The target is a bacterial DUF222 domain-containing protein, possibly a single domain of it.

Target sequence: MVEYLIDRRGGFTGLPASGTCTDQSLDPEARRALDGLLDSPGSLPDDPGADRFTYTVTRVSGSARTTRAIPESLLPDAVRQVVKEQI

Starting antibody Fv, numbered sequentially along each chain: VH: QVQLKQSDAELVKPGASVKISCKASGYTFTESNMHWVKQKPEQGLDWIGYINPDTGKAKYNEKFKDKVTLTADKSSSTASMHLNSLTSEDSAVYFCKRVSSDDEYWGQGTTLTVSS VL: DILMTQSHKFMSTSVGDRVSITCKASQDIIMVLAWYQQKPGRSPKVLIYSASKRFTGVPDRFTGSGSGTDFTLTISNVQSEDLTDYFCQQELYYPFTFGVGTKLELK

Co-folded model of the target and the binder:
């Protein structure tokens, strides 16, 4: 089982948020996009503007961990929707 | 075993409407999106859109939003694509597909011929 | 819409050879690309997702590579059943778009 840990920072309110999903709970289309973003050899482009959210996604597969900051504009909607604010 | 069984080939006149169906079996129908793809000879493939069969909400390629309506019937495990105002440009093979974590499952295709 | 270009509509090869089929995106799609095989009269079959990951049951002679805008499907040790159509699809930006395909045929 592959697990994804999502931490969101920034945005207008600055409120932190987090969520989790797995390769079994995530829509396969979203997982494919997310894995492509995580495995990319280069930097991902930043979103313009100070009030955009920034997401840190960690993929956990056995002992392997891959962590990447993913801008809100590239994050699949199904992944974004697992994130809940933690006030 | 996952199967997607599409409705039979259709021969229709310009200006008519048609409904192409895709009956799912071998998995929980509401657990994944159903995508639709158009294939014309020599012109390749066009992604039409998908429907979430649990919510009934669809996402469309803008190219098809005025041509196509996607629906899903939970009770019969059947996704359907309605095409309106048919022209010869709508003649194609249409596929439904379900994406899973390990593979994609495609219907056998439905040939639509629009001819006067 | 993102244009997916496969510059060779036809490529000739022999059984046992190594062949590479290319796909170019009109803008950066990171690694969010799939490769498909389609035999005449049949539905497409997905081979590769996320540029380089094989689906279950896909032979290891099929290898995907590339990122950004330039992608390659490589078939090592070509088999007779591999002599058919291949096309790419980007899945990062709506609408998802396909290349027009490359037919692999016997030299």
């Amino acid at each position: 089982m592959v697990e994804y840990l999502i931490d969101r920072r920034g945005g207008f309110t600055g409120l932190p948020a987090s969520g989790t999903c797995t390769d079994q709970s995530l829509d396969p289309e979203a997982r494919r996009a997310l894995d492509g973003l995580l495995d990319s050899p280069g930097s991902l482009p930043d979103d313009p503007g100070a009030d955009r959210f920034t997401y840190t996604v960690t993929r956990v597969s056995g002992s392997a961990r891959t962590t990447r900051a993913i801008p809100e504009s590239l994050l699949p909607d199904a992944v974004r929707q697992v994130v809940k604010e933690q006030i | 075993q996952v199967q997607l069984k599409q409705s039979d080939a259709e021969l229709v006149k310009p200006g008519a409407s048609v409904k192409i169906s895709c009956k799912a079996s071998g998995y929980t129908f509401t657990e994944s999106n159903m995508h639709w793809v158009k294939q014309k000879p020599e012109q390749g493939l066009d992604w039409i859109g998908y429907i979430n069969p649990d919510t009934g909400k669809a996402k469309y390629n803008e190219k098809f939003k005025d041509k196509v309506t996607l629906t899903a019937d939970k009770s019969s495990s059947t996704a359907s694509m309605h095409l309106n105002s048919l022209t010869s440009e709508d003649s194609a093979v249409y596929f439904c597909k379900r994406v899973s974590s390990d593979d994609e499952y495609w219907g056998q295709g439905t040939t639509l011929t629009v001819s006067s | 819409d993102i244009l997916m270009t496969q510059s060779h509509k036809f490529m000739s090869t022999s059984v046992g050879d190594r062949v590479s089929i290319t796909c170019k995106a009109s803008q950066d799609i990171i690694m969010v690309l799939a490769w498909y095989q389609q035999k005449p009269g049949r539905s497409p079959k997905v081979l590769i997702y996320s540029a380089s990951k094989r689906f279950t049951g896909v032979p290891d002679r099929f290898t995907g590579s590339g990122s950004g805008t330039d992608f390659t499907l490589t078939i090592s040790n070509v088999q007779s059943e591999d002599l058919t159509d291949y096309f790419c699809q980007q899945e990062l930006y709506y609408p998802f778009t396909f290349g027009v395909g490359t037919k692999l045929e016997l030299k």

All structures and binding effects here are model predictions, and experiments might show otherwise.

## Variant 1

Light-chain Val32Thr, in CDR-L1, gives a poorer predicted binder than the starting design. The valine packs against helical target Ala33, whereas the variant has no reliable pose. Threonine is similar in shape but trades a methyl for a hydroxyl, which suggests that this contact favors a nonpolar surface.

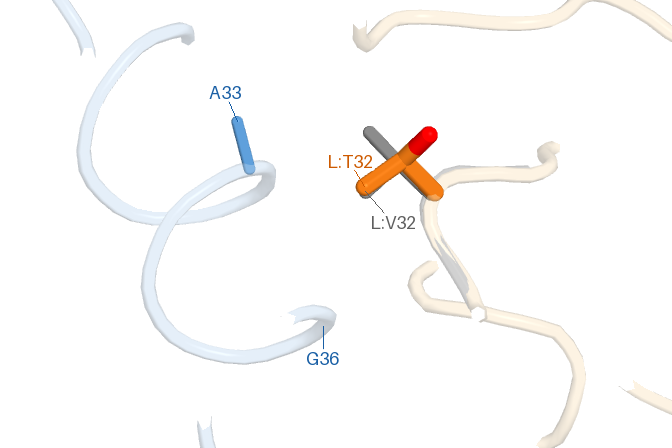
Light-chain Val32Thr beside target Ala33 and Gly36, with the old side chain gray, the new one orange and target residues blue. In every panel, a dashed line is a polar contact in that particular model; the description keeps to bonds found in a majority of the models.

## Variant 2

With light-chain Phe55Trp, in CDR-L2, predicted affinity decreases. The phenylalanine lies against target Arg32, but with tryptophan the complex cannot be placed confidently. The larger ring system may not fit, and the starting design remains the running best.

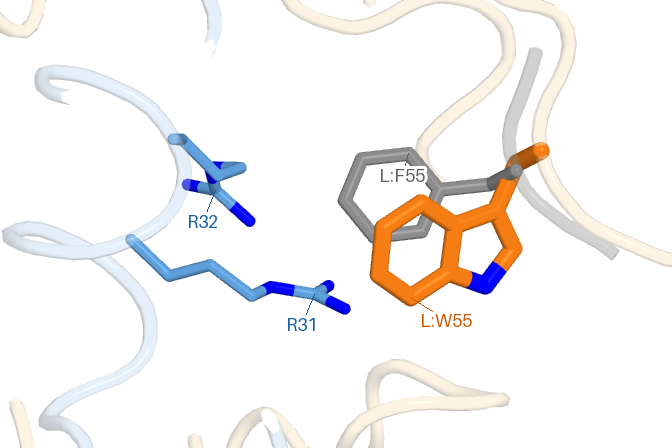
Light-chain Phe55Trp with target Arg31 and Arg32.

## Variant 3

Heavy-chain Val99Ile and Ser101Phe (CDR-H3), together with light-chain Ser50Thr (CDR-L2), improve predicted binding. Ile99 keeps the valine's packing on target Pro28. Phe101 rests against target Arg31, which the serine only grazed. Thr50 gives up a hydrogen bond to the target Arg32 backbone, while heavy-chain Asn33 gains one to target Asp27. Added nonpolar surface may explain the gain, although no replacement can be credited individually. All three are carried forward.

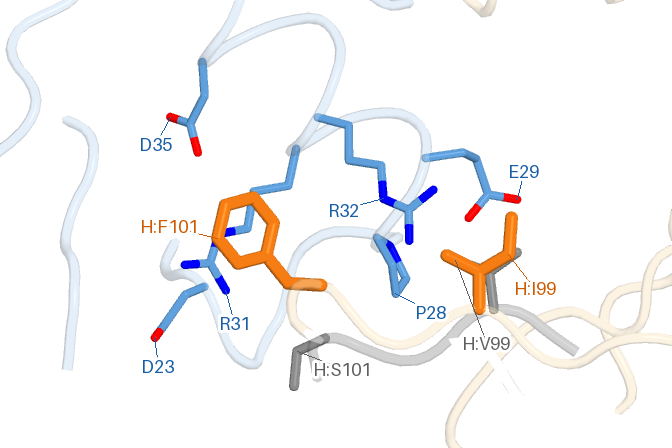
Heavy-chain Ser101Phe and Val99Ile with target Asp23, Pro28, Glu29, Arg31, Arg32 and Asp35.

## Variant 4

The predicted effect of light-chain Val32Lys is strongly negative. Valine's packing on target Ala33 gives way to an uncertain pose. A long, charged side chain probably suits this close, nonpolar contact even less than threonine does.

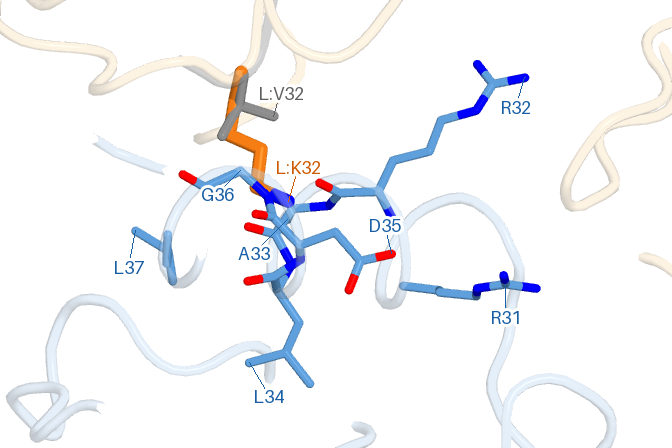
Light-chain Val32Lys laid onto the earlier design's pose, with target Arg31 through Leu37.

## Variant 5

Heavy-chain Ser100Lys, in CDR-H3, leaves predicted binding essentially unchanged. Both residues hydrogen-bond to target Arg32 through their backbone, so the side chain appears to matter little. The running best keeps serine.

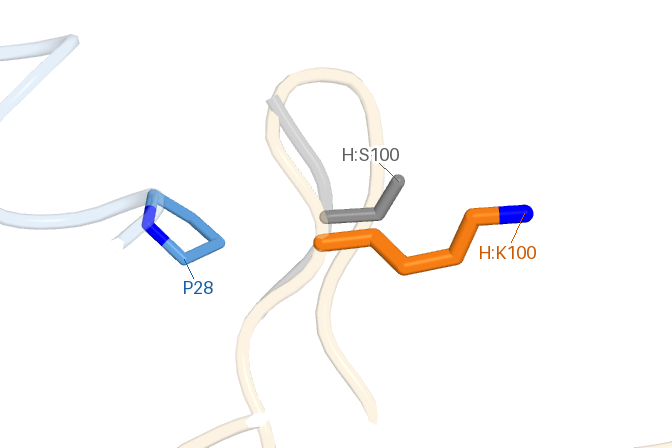
Heavy-chain Ser100Lys near target Pro28.

## Variant 6

Combining light-chain Thr50Phe with Leu92Ala and Tyr93Phe (both CDR-L3) sharply reduces predicted affinity. In the running best, Thr50 lightly touches target Arg32, Asp35 and Gly36, Leu92 brushes target Leu37 and Leu74, and Tyr93 packs on that same Leu74. No dependable pose remains. A ring at position 50 could crowd the helix, and alanine removes nonpolar surface, but these effects cannot be separated.

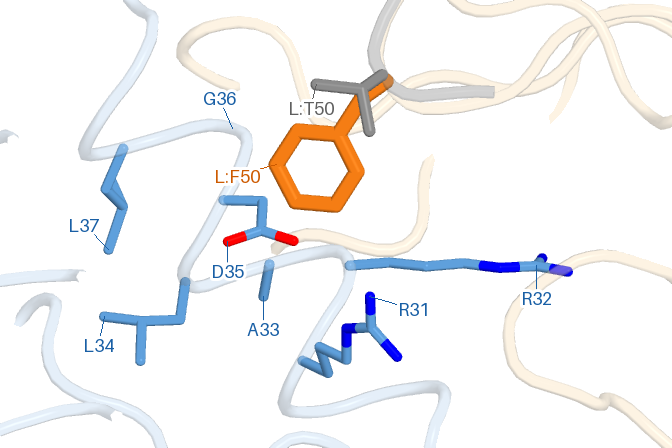
Light-chain Thr50Phe laid onto the earlier design's pose, with target Arg31 through Leu37.

## Variant 7

Light-chain Phe96Trp, in CDR-L3, yields a better predicted binder. Phenylalanine makes no persistent target contact, whereas tryptophan packs against target Glu29, and the heavy-chain Asp103 backbone gains a hydrogen bond to target Arg32. The larger indole plausibly spans a gap that the phenyl ring leaves open. This variant becomes the running best.

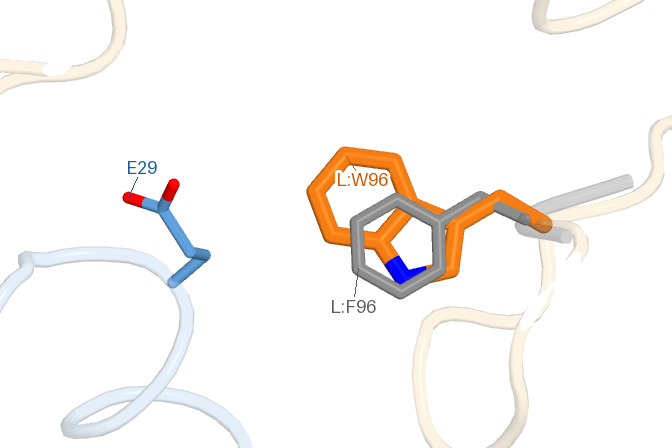
Light-chain Phe96Trp with target Glu29.

## Variant 8

Predicted affinity decreases steeply with heavy-chain Ile99Glu. The isoleucine sits in light contact with target Pro28, Glu29 and Arg32, and the variant cannot be docked with confidence. Burying a carboxylate near target Glu29 may cost more than pairing with the arginine could return.

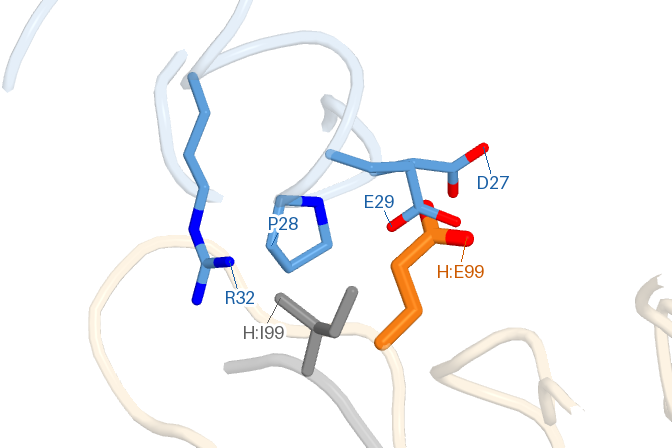
Heavy-chain Ile99Glu laid onto the earlier design's pose, with target Asp27, Pro28, Glu29 and Arg32.

## Variant 9

Heavy-chain His35Lys (CDR-H1) and Ile99Trp, with light-chain Thr50Trp, make a much poorer predicted binder. His35 had hydrogen-bonded to target Glu29, while Ile99 and Thr50 lay just within reach of the helix. The variant has no trustworthy pose. The tryptophans may be too bulky, or lysine may fail to reproduce the histidine's geometry; the individual contributions are unresolved.

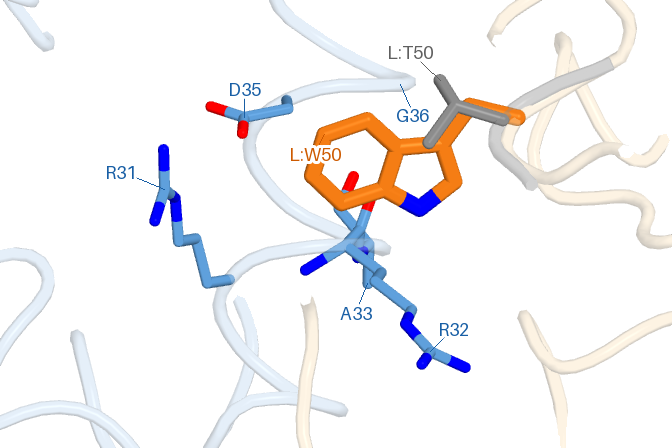
Light-chain Thr50Trp laid onto the earlier design's pose, with target Arg31, Arg32, Ala33, Asp35 and Gly36.

## Variant 10

Heavy-chain Asn33Ser, in CDR-H1, reduces predicted binding. Asparagine hydrogen-bonds to target Asp27 and Glu29, whereas serine only skims Glu29. The backbone hydrogen bonds from heavy-chain Ser100 and Asp103 to target Arg32 also disappear. Serine is probably too short to engage the acidic side chains, and asparagine stays.

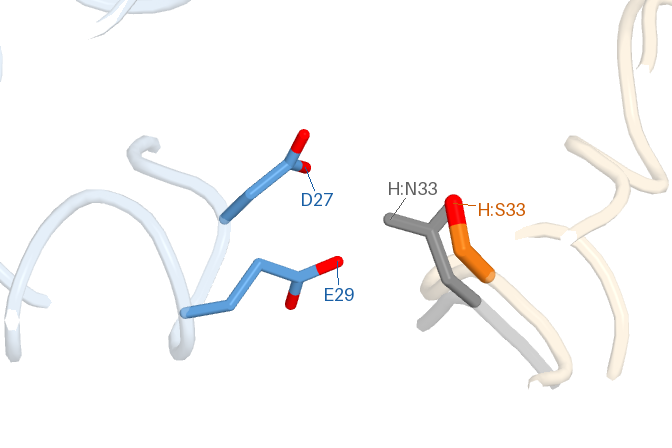
Heavy-chain Asn33Ser with target Asp27 and Glu29.

## Variant 11

For light-chain Phe55Tyr, the predicted effect is about neutral. Tyrosine preserves the packing on target Arg32 and adds a hydrogen bond to it, but the heavy-chain Ser100 and Asp103 backbones lose theirs. These changes may offset each other. The position appears to accept a single aromatic ring more readily than tryptophan, and phenylalanine is retained.

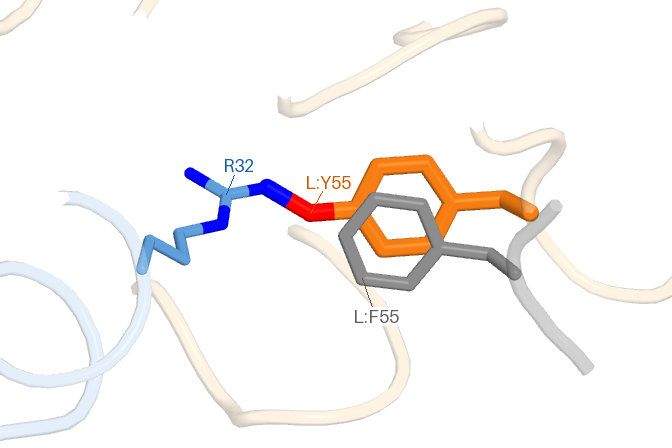
Light-chain Phe55Tyr with target Arg32.

## Variant 12

When heavy-chain Glu104Arg (CDR-H3) accompanies light-chain Met31Tyr (CDR-L1) and Tyr93Met, predicted binding is greatly reduced. Glu104 had formed a salt bridge with target Arg32, Met31 had packed on target Ser40 and Pro41, and Tyr93 on target Leu74. The new pose is too uncertain to interpret. Repulsion between the arginines is a plausible cause, though either light-chain replacement could contribute.

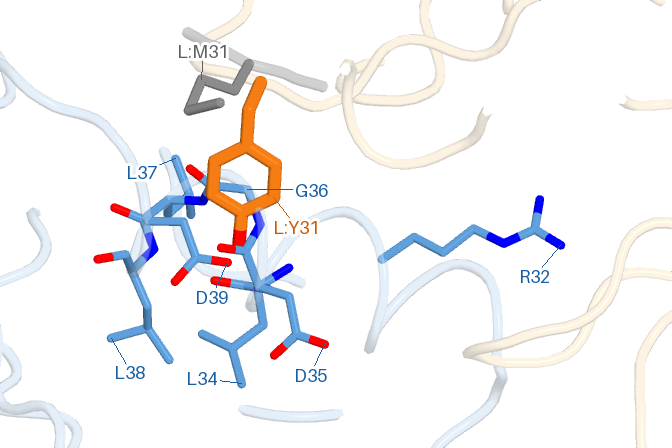
Light-chain Met31Tyr laid onto the earlier design's pose, with target Arg32 and Leu34 through Asp39.

## Variant 13

Heavy-chain Ile99Ser with light-chain Val32Phe and Lys53His (CDR-L2) has a negative predicted effect. Ser99 hydrogen-bonds to target Glu29 and Arg32, which isoleucine merely brushed, and Phe32 extends the valine's packing from target Ala33 to Gly36 and Leu37. However, His53 loses the lysine's salt bridge to target Asp39. Heavy-chain Glu104 also loses its bridge to target Arg32, and heavy-chain Asn33 and Asp103 lose hydrogen bonds. The broken charge pairs may outweigh the new contacts, but no single replacement can be blamed.

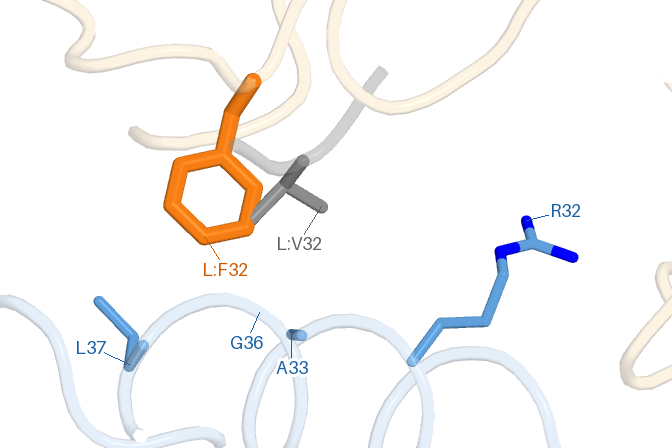
Light-chain Val32Phe with target Arg32, Ala33, Gly36 and Leu37.

## Variant 14

The light-chain framework replacement Tyr49Phe makes little difference to predicted affinity. Either ring packs on target Arg32, so the hydroxyl seems dispensable. The running best keeps tyrosine.

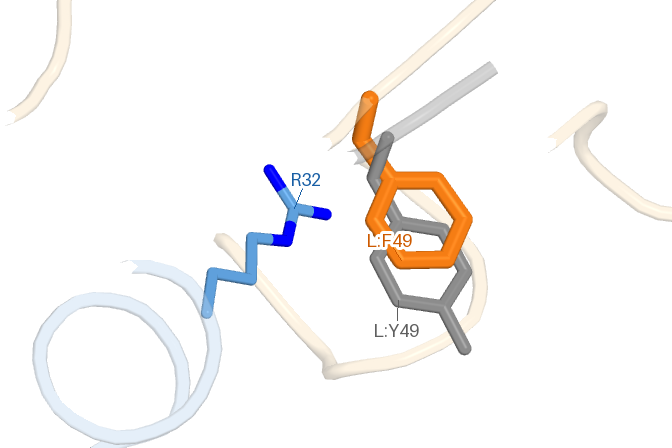
Light-chain Tyr49Phe with target Arg32.

## Variant 15

With light-chain Ile30Tyr, in CDR-L1, predicted affinity increases substantially. Isoleucine packs on target Leu37 and Leu44; tyrosine keeps these contacts and also reaches target Ser40, Pro45 and Leu74. Packing is also gained between light-chain Val32 and target Gly36, and between heavy-chain His35 and target Glu29. Broader coverage of a largely hydrophobic patch probably outweighs the loss of hydrogen bonds from heavy-chain Asn33 to target Asp27 and from heavy-chain Ser100 and Asp103 to target Arg32. The replacement is kept.

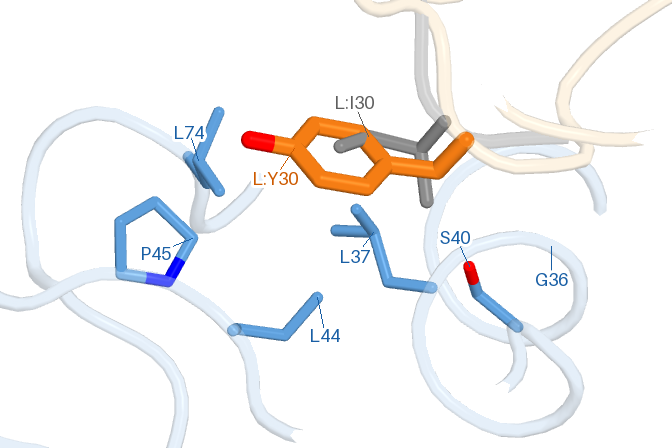
Light-chain Ile30Tyr with target Gly36, Leu37, Ser40, Leu44, Pro45 and Leu74.

## What the predictions favor

Variant 15 is the best design overall, a far better predicted binder than the start, with a confidently modelled interface. It carries heavy-chain Val99Ile and Ser101Phe and light-chain Ile30Tyr, Ser50Thr and Phe96Trp.

Final sequence: VH: QVQLKQSDAELVKPGASVKISCKASGYTFTESNMHWVKQKPEQGLDWIGYINPDTGKAKYNEKFKDKVTLTADKSSSTASMHLNSLTSEDSAVYFCKRISFDDEYWGQGTTLTVSS VL: DILMTQSHKFMSTSVGDRVSITCKASQDIYMVLAWYQQKPGRSPKVLIYTASKRFTGVPDRFTGSGSGTDFTLTISNVQSEDLTDYFCQQELYYPWTFGVGTKLELK

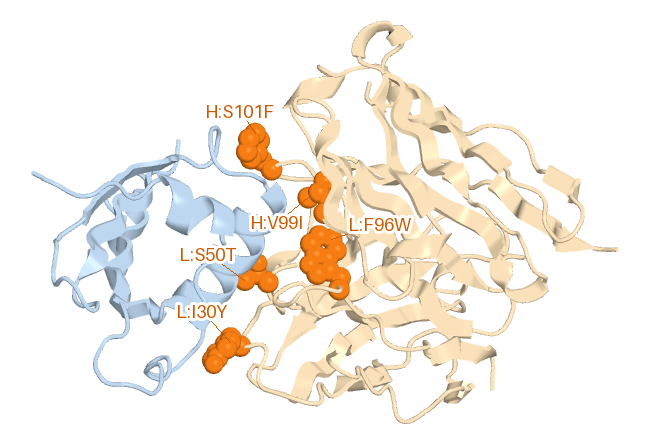
The final complex, with the target pale blue, the binder pale orange and side chains that differ from the start as orange spheres.

The predictions favor aromatic packing around the target helix running from Pro28 to Asp39. The clearest gains come from tyrosine at light-chain 30, covering the patch around target Leu37, Leu44 and Leu74, and tryptophan at light-chain 96, against target Glu29. Light-chain Met31 and Tyr93 extend the nonpolar contact, while heavy-chain Ile99 and Phe101 cover target Pro28.

Polar partners complete the modelled interface. Target Glu29 takes hydrogen bonds from heavy-chain Asn33 and His35. Target Arg32 pairs with heavy-chain Glu104 and light-chain Glu91 and lies against a single aromatic ring at light-chain 55. Target Asp39 pairs with light-chain Lys53.

The predictions disfavor threonine or lysine in place of light-chain Val32, glutamate at heavy-chain 99, serine at heavy-chain 33 and tryptophan at light-chain 55. On the weaker evidence of combined replacements, they also argue against bulky rings at light-chain 50 and against breaking the salt bridges to target Arg32 and Asp39.